Client: The target is a glutaredoxin domain-containing protein from Hydroidolina: MGNTLTNTSTSSTHIDEKINTNCIVVYSTTVCGFCTKAKRLMDEMGLQYSVVEIDRLSPSEGGVVSRSLTEKTNMRTVPQIFINGNLIGGYSELIALQRTGNLLRRVAECDVNCSK

My starting design is an antibody Fv: VH: DVQLQESGPSLVKPSQTLSLTCSVTGDSIARGDWSWIRKFPGNRLEYMGYVGLYGETDYNPSLKSRISITRDTSKNQYYLDLNSVTTEDTATYYCANLEEDYWGQGTLVTVSA VL: DIVLTQSPATLSVTPGNSVSLSCRASQSISYSLHWYQQKSHESPRLLIKYADERESGIPSRFRGRGRGTRFRLSINSVETEDFGMYFCQQDKNKLWTFGGGTKLEIK

Modelled complex:
């Protein structure tokens, strides 16, 4: 149901709620090539992740999310990836974790979004 | 395909405001980040700032007291205003979307008394 | 600010020989380093994203490597069309910066 009261909620609150209730959250756009690469990597590894496609949000919601993300992360680029509530970074940092064998370790430490 | 085209004066006097327009065809400026970059004599590039997906802006700190980047999505254009210019602002100015590797051809602006 | 330092400032090479261009970041930027080429009277063109990912249509003689603070662009068997300016650029933080450039010129 649409949340008439949540129109007054900050996007920062929604971001925090999303990243704390899902093991992996990817902030993305549908036309971003490196977002596609990041999703493909995680698909190939059998990881489950939640995606927010910023360019599919309404203009007002998208603007608030974009500004809140940049303020929170000091990053402008997509993808922006959170694991277990913590910012990993973008594609550069995801690949670094994969290449060092640490990506699966981070995911295994998730204590939220325990899918059955 | 996508084309970016800079327009504006080629000569500006010191202390005046440099104003440029970037006209975009083939893609909407309501999608992605749209930047201004300049190349000085001597070939150094400087990232000046951008206007984002929803109209947000951020600027190079060295310029932030003098720079304004705005957009008009109905015209599919975005703009650079650089106040209080000096001869050190003489450069070739590019509009660009770096994520997509879209660049204008560049416009030389000379600041001279 | 993240400062990118490119060296050498100028590199003279005979076509057919190979070269390596350097870019050093003032702090770690992981893989968030991109390489651009700019020929005379042209706009910059992206060659390599994320240190080592060639863009579509870029010849395989261009190869990037590095991570953290030290990055290199290699050009094997330089061709006459390769002469021009080369810039590194980082997008790790919201303030993006370019390196000072390396001019690749014919010997």
């Amino acid at each position: 149901m649409g949340n008439t009261l949540t129109n007054t909620s900050t996007s920062s609150t929604h971001i925090d709620e999303k990243i704390n209730t899902n093991c992996i959250v990817v902030y993305s756009t549908t036309v971003c090539g490196f977002c596609t690469k990041a999703k493909r990597l995680m698909d190939e590894m059998g990881l489950q992740y939640s995606v927010v496609e910023i360019d599919r949000l309404s203009p007002s919601e998208g603007g608030v999310v974009s500004r809140s993300l940049t303020e929170k992360t000091n990053m402008r680029t997509v993808p922006q990836i959170f694991i277990n509530g913590n910012l990993i970074g973008g594609y550069s940092e995801l690949i670094a974790l994969q290449r060092t064998g640490n990506l699966l370790r981070r995911v295994a430490e998730c204590d939220v979004n325990c899918s059955k | 395909d996508v084309q970016l085209q800079e327009s504006g004066p080629s000569l500006v006097k010191p202390s005046q405001t440099l104003s440029l327009t970037c006209s975009v065809t083939g893609d909407s400026i309501a999608r992605g980040d749209w930047s201004w970059i300049r190349k000085f004599p001597g070939n150094r590039l400087e990232y000046m700032g951008y206007v984002g997906l929803y109209g947000e802006t951020d600027y190079n700190p060295s310029l932030k007291s003098r720079i304004s980047i705005t957009r008009d999505t109905s015209k599919n254009q975005y703009y650079l205003d650089l106040n209080s210019v000096t001869t050190e602002d003489t450069a070739t100015y590019y509009c660009a979307n770096l994520e997509e590797d879209y660049w204008g051809q560049g416009t030389l602006v000379t600041v001279s008394a | 600010d993240i400062v990118l330092t490119q060296s050498p400032a100028t590199l003279s090479v005979t076509p057919g020989n190979s070269v390596s261009l350097s870019c050093r970041a003032s702090q770690s930027i992981s893989y968030s380093l991109h390489w651009y080429q700019q020929k005379s009277h042209e706009s910059p063109r992206l060659l390599i994203k994320y240190a080592d990912e060639r863009e579509s249509g870029i010849p395989s003689r261009f190869r990037g490597r590095g991570r953290g603070t030290r990055f290199r662009l290699s050009i094997n068997s330089v061709e006459t069309e390769d002469f021009g300016m080369y810039f590194c650029q980082q997008d790790k933080n919201k303030l993006w910066t370019f390196g000072g450039g390396t001019k690749l010129e014919i010997k």

How does it sit on the target?

Consultant: It has no reliable placement. Every structure and outcome here is a computed view of the interface, with no laboratory measurement behind it. Binder residues carry HC or LC for heavy or light chain, other residues are the target's, and numbering is sequential along each chain.

Client: What does LC Y31F do in CDR-L1?

Consultant: The tyrosine has no dependable contacts to begin with. Predicted affinity falls, so the start remains the running best. The variant is also unplaced, leaving no contacts to explain the cost of removing the hydroxyl.

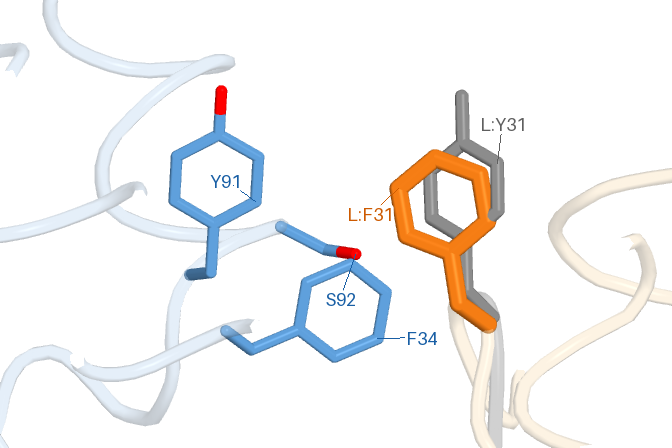
LC Y31F near target F34, Y91 and S92, with the old binder laid onto the new pose, the old side chain gray, the new orange and target residues blue. In every panel, a dashed line is a polar contact in that particular model; a bond that most other predictions lack is treated as absent in the text.

Client: And LC D91T, in CDR-L3?

Consultant: This aspartate likewise has no assignable partner. The variant is expected to be a much stronger binder and becomes the running best. The Fv now settles into a pose, with the threonine just grazing T77. So faint a contact hardly explains so large a gain.

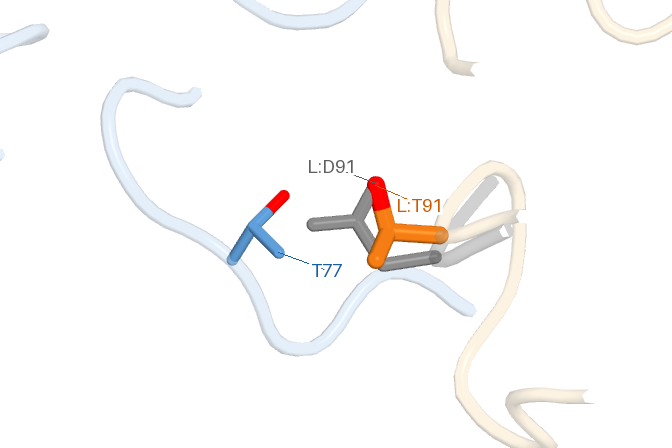
LC D91T beside target T77.

Client: What about adding HC Y54H in CDR-H2 and LC D52P in CDR-L2?

Consultant: HC Y54 hydrogen-bonds to the backbone of target I54 and rests against I54, P59, G62 and G63. LC D52 forms a salt bridge with R99. Predicted affinity rises sharply, and both changes carry forward.

Histidine keeps the tyrosine's contacts, while proline finds no steady partner. LC S30 switches its hydrogen bond from S92 to E93, and the backbones of LC Y31 and LC S32 lose theirs to S92. The smaller ring may suit that glycine-lined surface, but neither change can be credited alone.

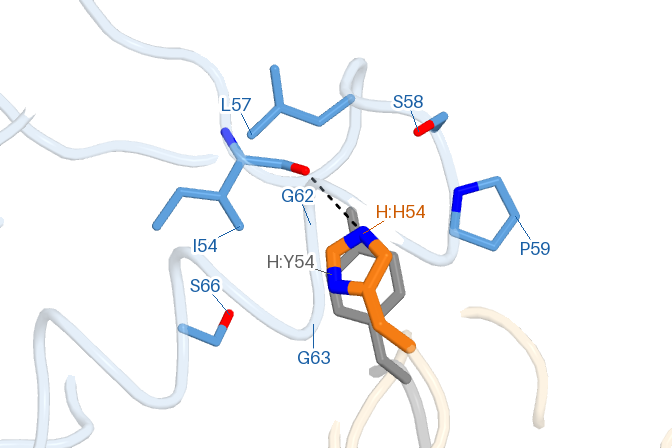
HC Y54H with target I54, P59, G62, G63 and S66.

Client: Suppose LC S30T in CDR-L1 comes with two reversions, LC P52D and LC T91D?

Consultant: LC S30 hydrogen-bonds to E93, LC P52 has no stable contact, and LC T91 brushes T77. This variant is superior by the score and takes over as the running best.

LC T30 keeps the hydrogen bond and also leans on E93, plausibly through its extra methyl group. LC D52 regains the R99 salt bridge, and LC D91 sits against T77. LC Y31 recovers its backbone bond to S92 and reaches I95 and R99, although some packing against target I54, D55 and F34 is lost. A closer fit along the helix bearing E93 and R99 probably helps, and the earlier proline and threonine are evidently dispensable in this combination.

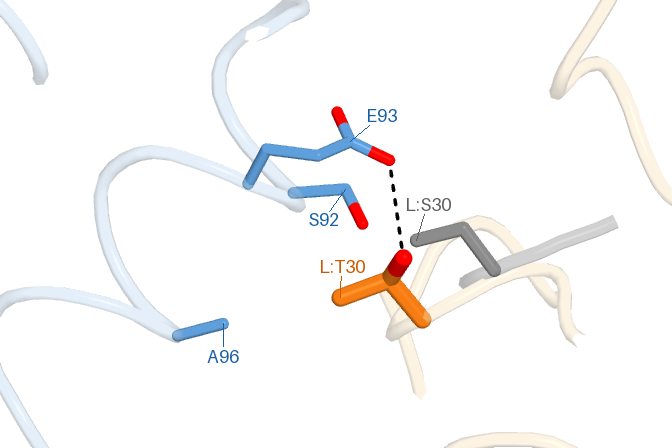
LC S30T with target S92, E93 and A96.

Client: How do HC L53N and HC H54S fare with the framework change LC K49I?

Consultant: HC L53, in CDR-H2, has no steady partner. HC H54 covers P59, G62 and G63 and hydrogen-bonds to S66, while LC K49 lies against F34. Predicted affinity falls steeply, and the changes are dropped. No trustworthy pose remains. Serine may be too small to replace the ring, though either other change could be responsible.

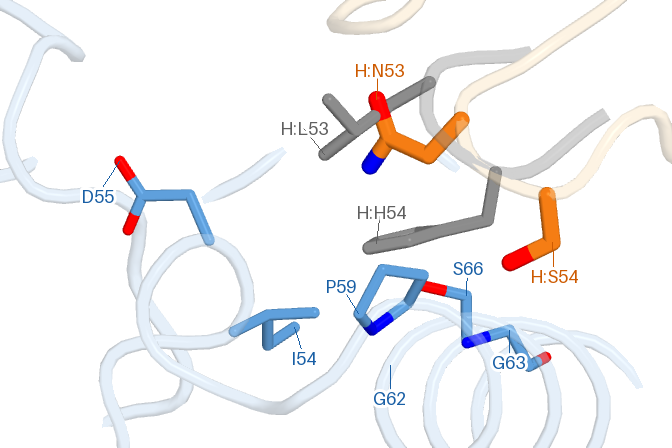
HC H54S and HC L53N, overlaid on the earlier pose, near target D55, P59, G62, G63 and S66.

Client: What of HC L53H, HC H54N and LC Y50F?

Consultant: The heavy-chain residues start as just described, and LC Y50 in CDR-L2 nestles against target F34, Y91 and S92. The variant is far inferior to the running best by the score. Its placement is uncertain, so losing the histidine ring, losing the tyrosine hydroxyl and replacing the leucine all remain suspects.

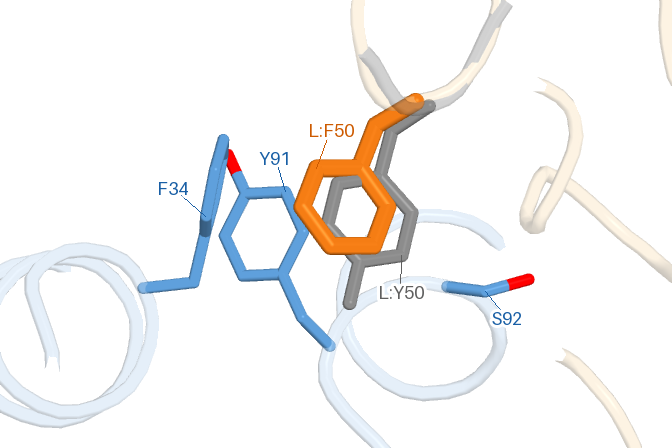
LC Y50F, overlaid on the earlier pose, near target F34, Y91 and S92.

Client: And LC Y31F paired with LC K94A in CDR-L3?

Consultant: LC Y31 bonds to S92 through its backbone and touches S92, I95, A96 and R99. LC K94 shares a backbone-to-backbone hydrogen bond with N74 and lies along N74 and R76. This is expected to be a much weaker binder, so neither change stays. The pose becomes unreliable. Both backbone bonds remain chemically possible, which suggests that the hydroxyl, the long lysine side chain or both matter.

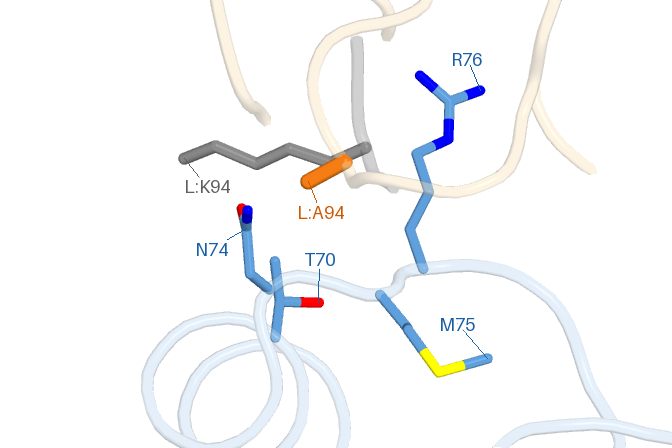
LC K94A with target T70, N74, M75 and R76.

Client: What happens with LC Y50V and LC N93L?

Consultant: LC Y50 meets F34, Y91 and S92, whereas LC N93 in CDR-L3 only skims N74. Predicted affinity falls far below that of the running best. Both replacements keep those partners, but LC E53 stops packing against target Y91, while LC K92 gains contact with E93. A short, branched valine may fill the space beside the aromatic rings poorly, though the leucine could contribute.

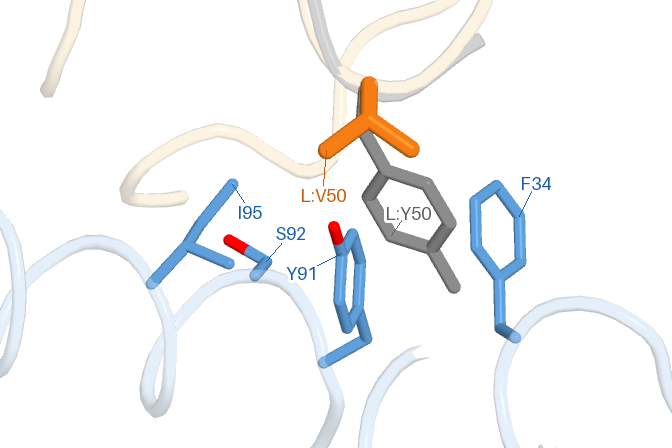
LC Y50V with target F34, Y91, S92 and I95.

Client: And LC Y50V alongside HC Y50D and HC L53E?

Consultant: HC Y50, in CDR-H2, rests against R76, HC L53 has no regular contact, and LC Y50 occupies the F34 patch. By the score this is greatly inferior, and it is set aside. The Fv has no dependable position. An acid near arginine might look attractive, but aspartate cannot supply a ring's broad surface. That is only one possible cause among the three changes.

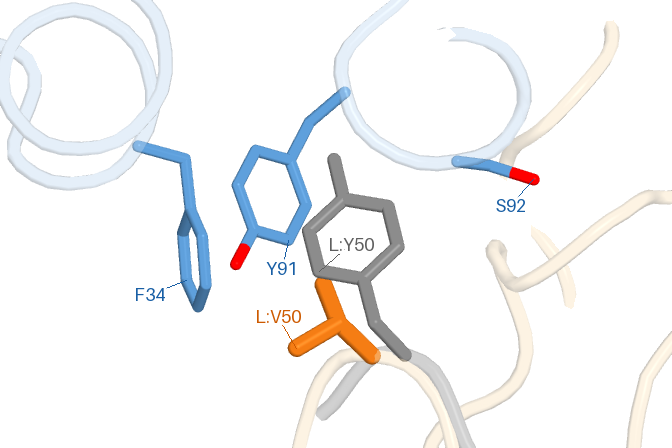
LC Y50V, overlaid on the earlier pose, near target F34, Y91 and S92.

Client: How about HC H54F alone?

Consultant: The histidine lies over P59, G62 and G63 and bonds to S66. Predicted affinity is essentially unchanged, so the running best keeps histidine. Phenylalanine covers the same residues plus target I54, without the hydrogen bond, and HC L53 now reaches D55. Glycines leave a helix surface open to a flat ring, and the extra packing may offset the missing bond.

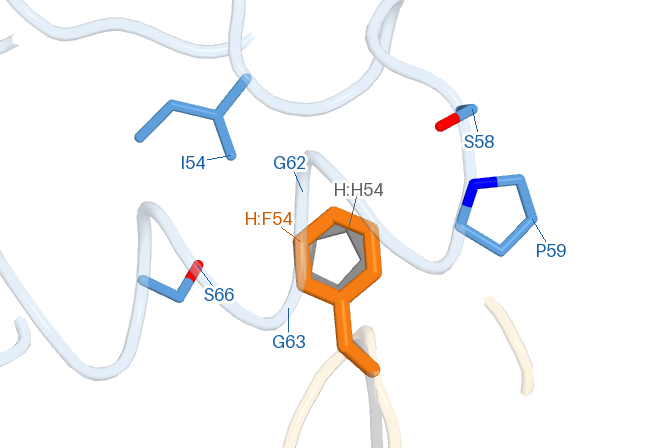
HC H54F with target I54, P59, G62, G63 and S66.

Client: What do HC H54Y, LC I29V and LC T30S do together?

Consultant: HC H54 holds that same patch, LC I29 in CDR-L1 grazes S92 and E93, and LC T30 bonds to and presses on E93. The variant is expected to be a far weaker binder and is discarded. It has no settled pose. It amounts to the starting design plus LC I29V, so the reversions may explain this without the valine being harmful.

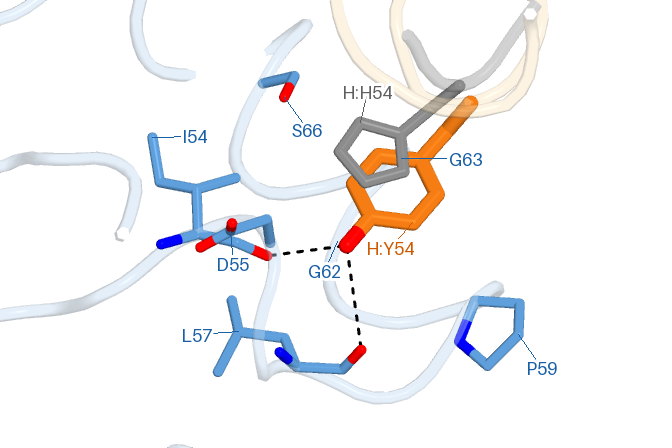
HC H54Y with target I54, D55, P59, G62, G63 and S66.

Client: What about LC Y50I by itself?

Consultant: The tyrosine's partners are F34, Y91 and S92. There is a large fall in predicted affinity, and tyrosine stays. Isoleucine touches the same residues, but LC E53 loses both its hydrogen bond and its packing with target Y91. Valine shows a similar side effect, suggesting that the tyrosine helps hold its neighbor against the target in a way these branched side chains cannot.

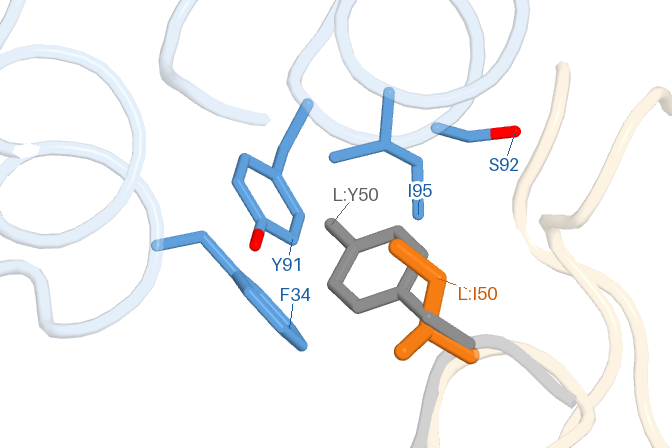
LC Y50I with target F34, Y91, S92 and I95.

Client: And HC H54Y with LC Y31F?

Consultant: HC H54 has its S66 bond and glycine patch, while LC Y31 spans S92, I95, A96 and R99. The pair is markedly inferior by the score and is not kept. HC Y54 still covers the patch but makes no bond to S66. LC F31 retains S92 and I95 while losing A96 and R99. Since phenylalanine at HC 54 gives up the S66 bond harmlessly, the likelier causes are the shorter reach of LC F31 or the added hydroxyl of HC Y54.

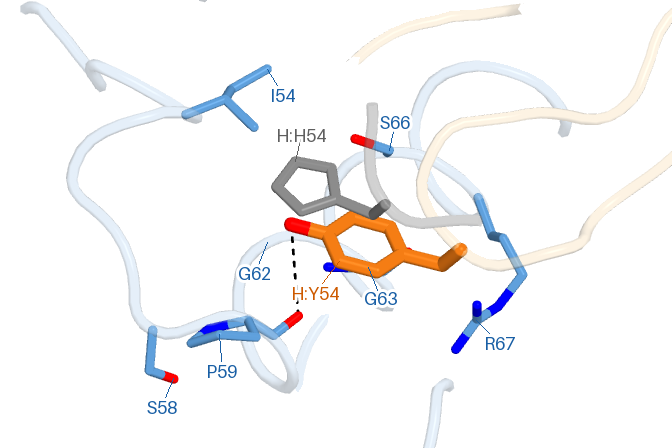
HC H54Y with target P59, G62, G63, S66 and R67.

Client: What does HC E99M do in CDR-H3?

Consultant: The glutamate makes only glancing contact with R76. The variant is about level by the score, leaving the running best in place. Methionine just brushes V78, so this position seems peripheral, with little depending on its charge.

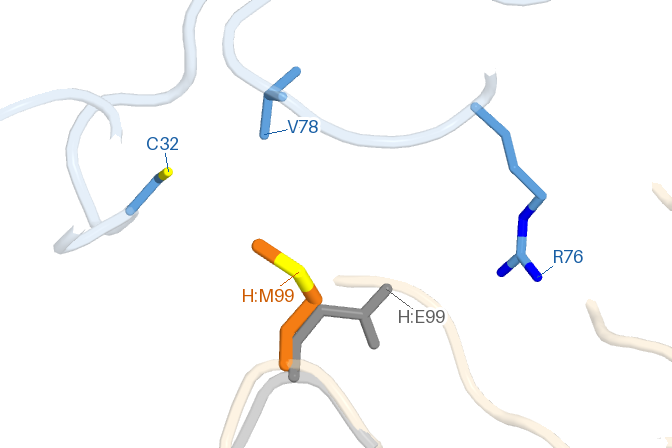
HC E99M with target C32, R76 and V78.

Client: And LC T30Y?

Consultant: The threonine hydrogen-bonds to E93 and fits against it. Predicted affinity falls a long way, so threonine is retained. Tyrosine touches E93 and A96 but loses the hydrogen bond, probably because its hydroxyl sits too far from the backbone.

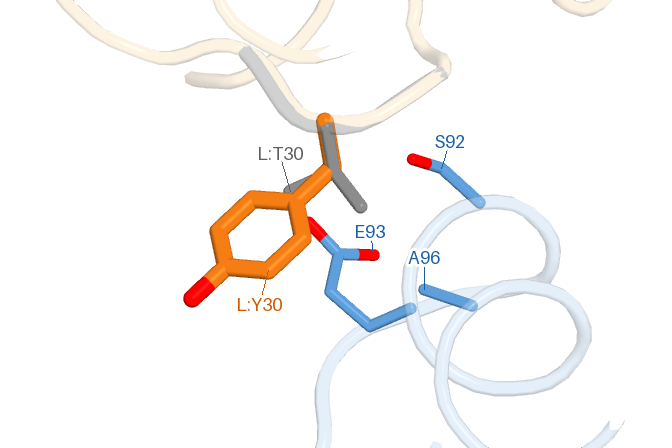
LC T30Y with target S92, E93 and A96.

Client: Which design comes out best overall?

Consultant: The one carrying HC Y54H and LC S30T, with LC D52 and LC D91 back as they began: VH: DVQLQESGPSLVKPSQTLSLTCSVTGDSIARGDWSWIRKFPGNRLEYMGYVGLHGETDYNPSLKSRISITRDTSKNQYYLDLNSVTTEDTATYYCANLEEDYWGQGTLVTVSA VL: DIVLTQSPATLSVTPGNSVSLSCRASQSITYSLHWYQQKSHESPRLLIKYADERESGIPSRFRGRGRGTRFRLSINSVETEDFGMYFCQQDKNKLWTFGGGTKLEIK

It has a confidently modelled interface and is expected to be a much stronger binder than the start.

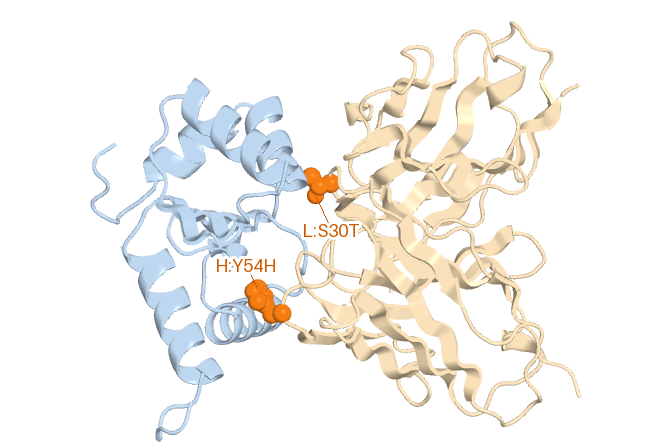
The whole final complex, target pale blue and binder pale orange, with the side chains from HC Y54H and LC S30T as orange spheres.

Client: So what does this target want from a binder?

Consultant: The predictions favor a light chain fitted along the target helix from Y91 to R99. That means a short hydroxyl side chain, LC T30, at E93, hydrogen bonds from LC Y31 and LC S32 to S92, and tyrosines at LC 31 and LC 50, the latter joining LC K49 against F34. Complementary charges surround this patch: LC D52 pairs with R99, LC E53 with K37, and LC K92 with E93.

In the target's loop, R76 takes a salt bridge from HC D33, a hydrogen bond from HC Y47, and packing from HC Y50 and LC W96, while LC K94 holds N74 and LC D91 meets T77. Over P59, G62 and G63, the predictions favor histidine or phenylalanine at HC 54.

They disfavor a branched aliphatic residue at LC 50 and a bulky ring at LC 30. Phenylalanine at LC 31 fares poorly wherever it appears. Small polar residues at HC 54, acids in CDR-H2 and alanine at LC 94 also look risky, though that evidence comes only from combined changes.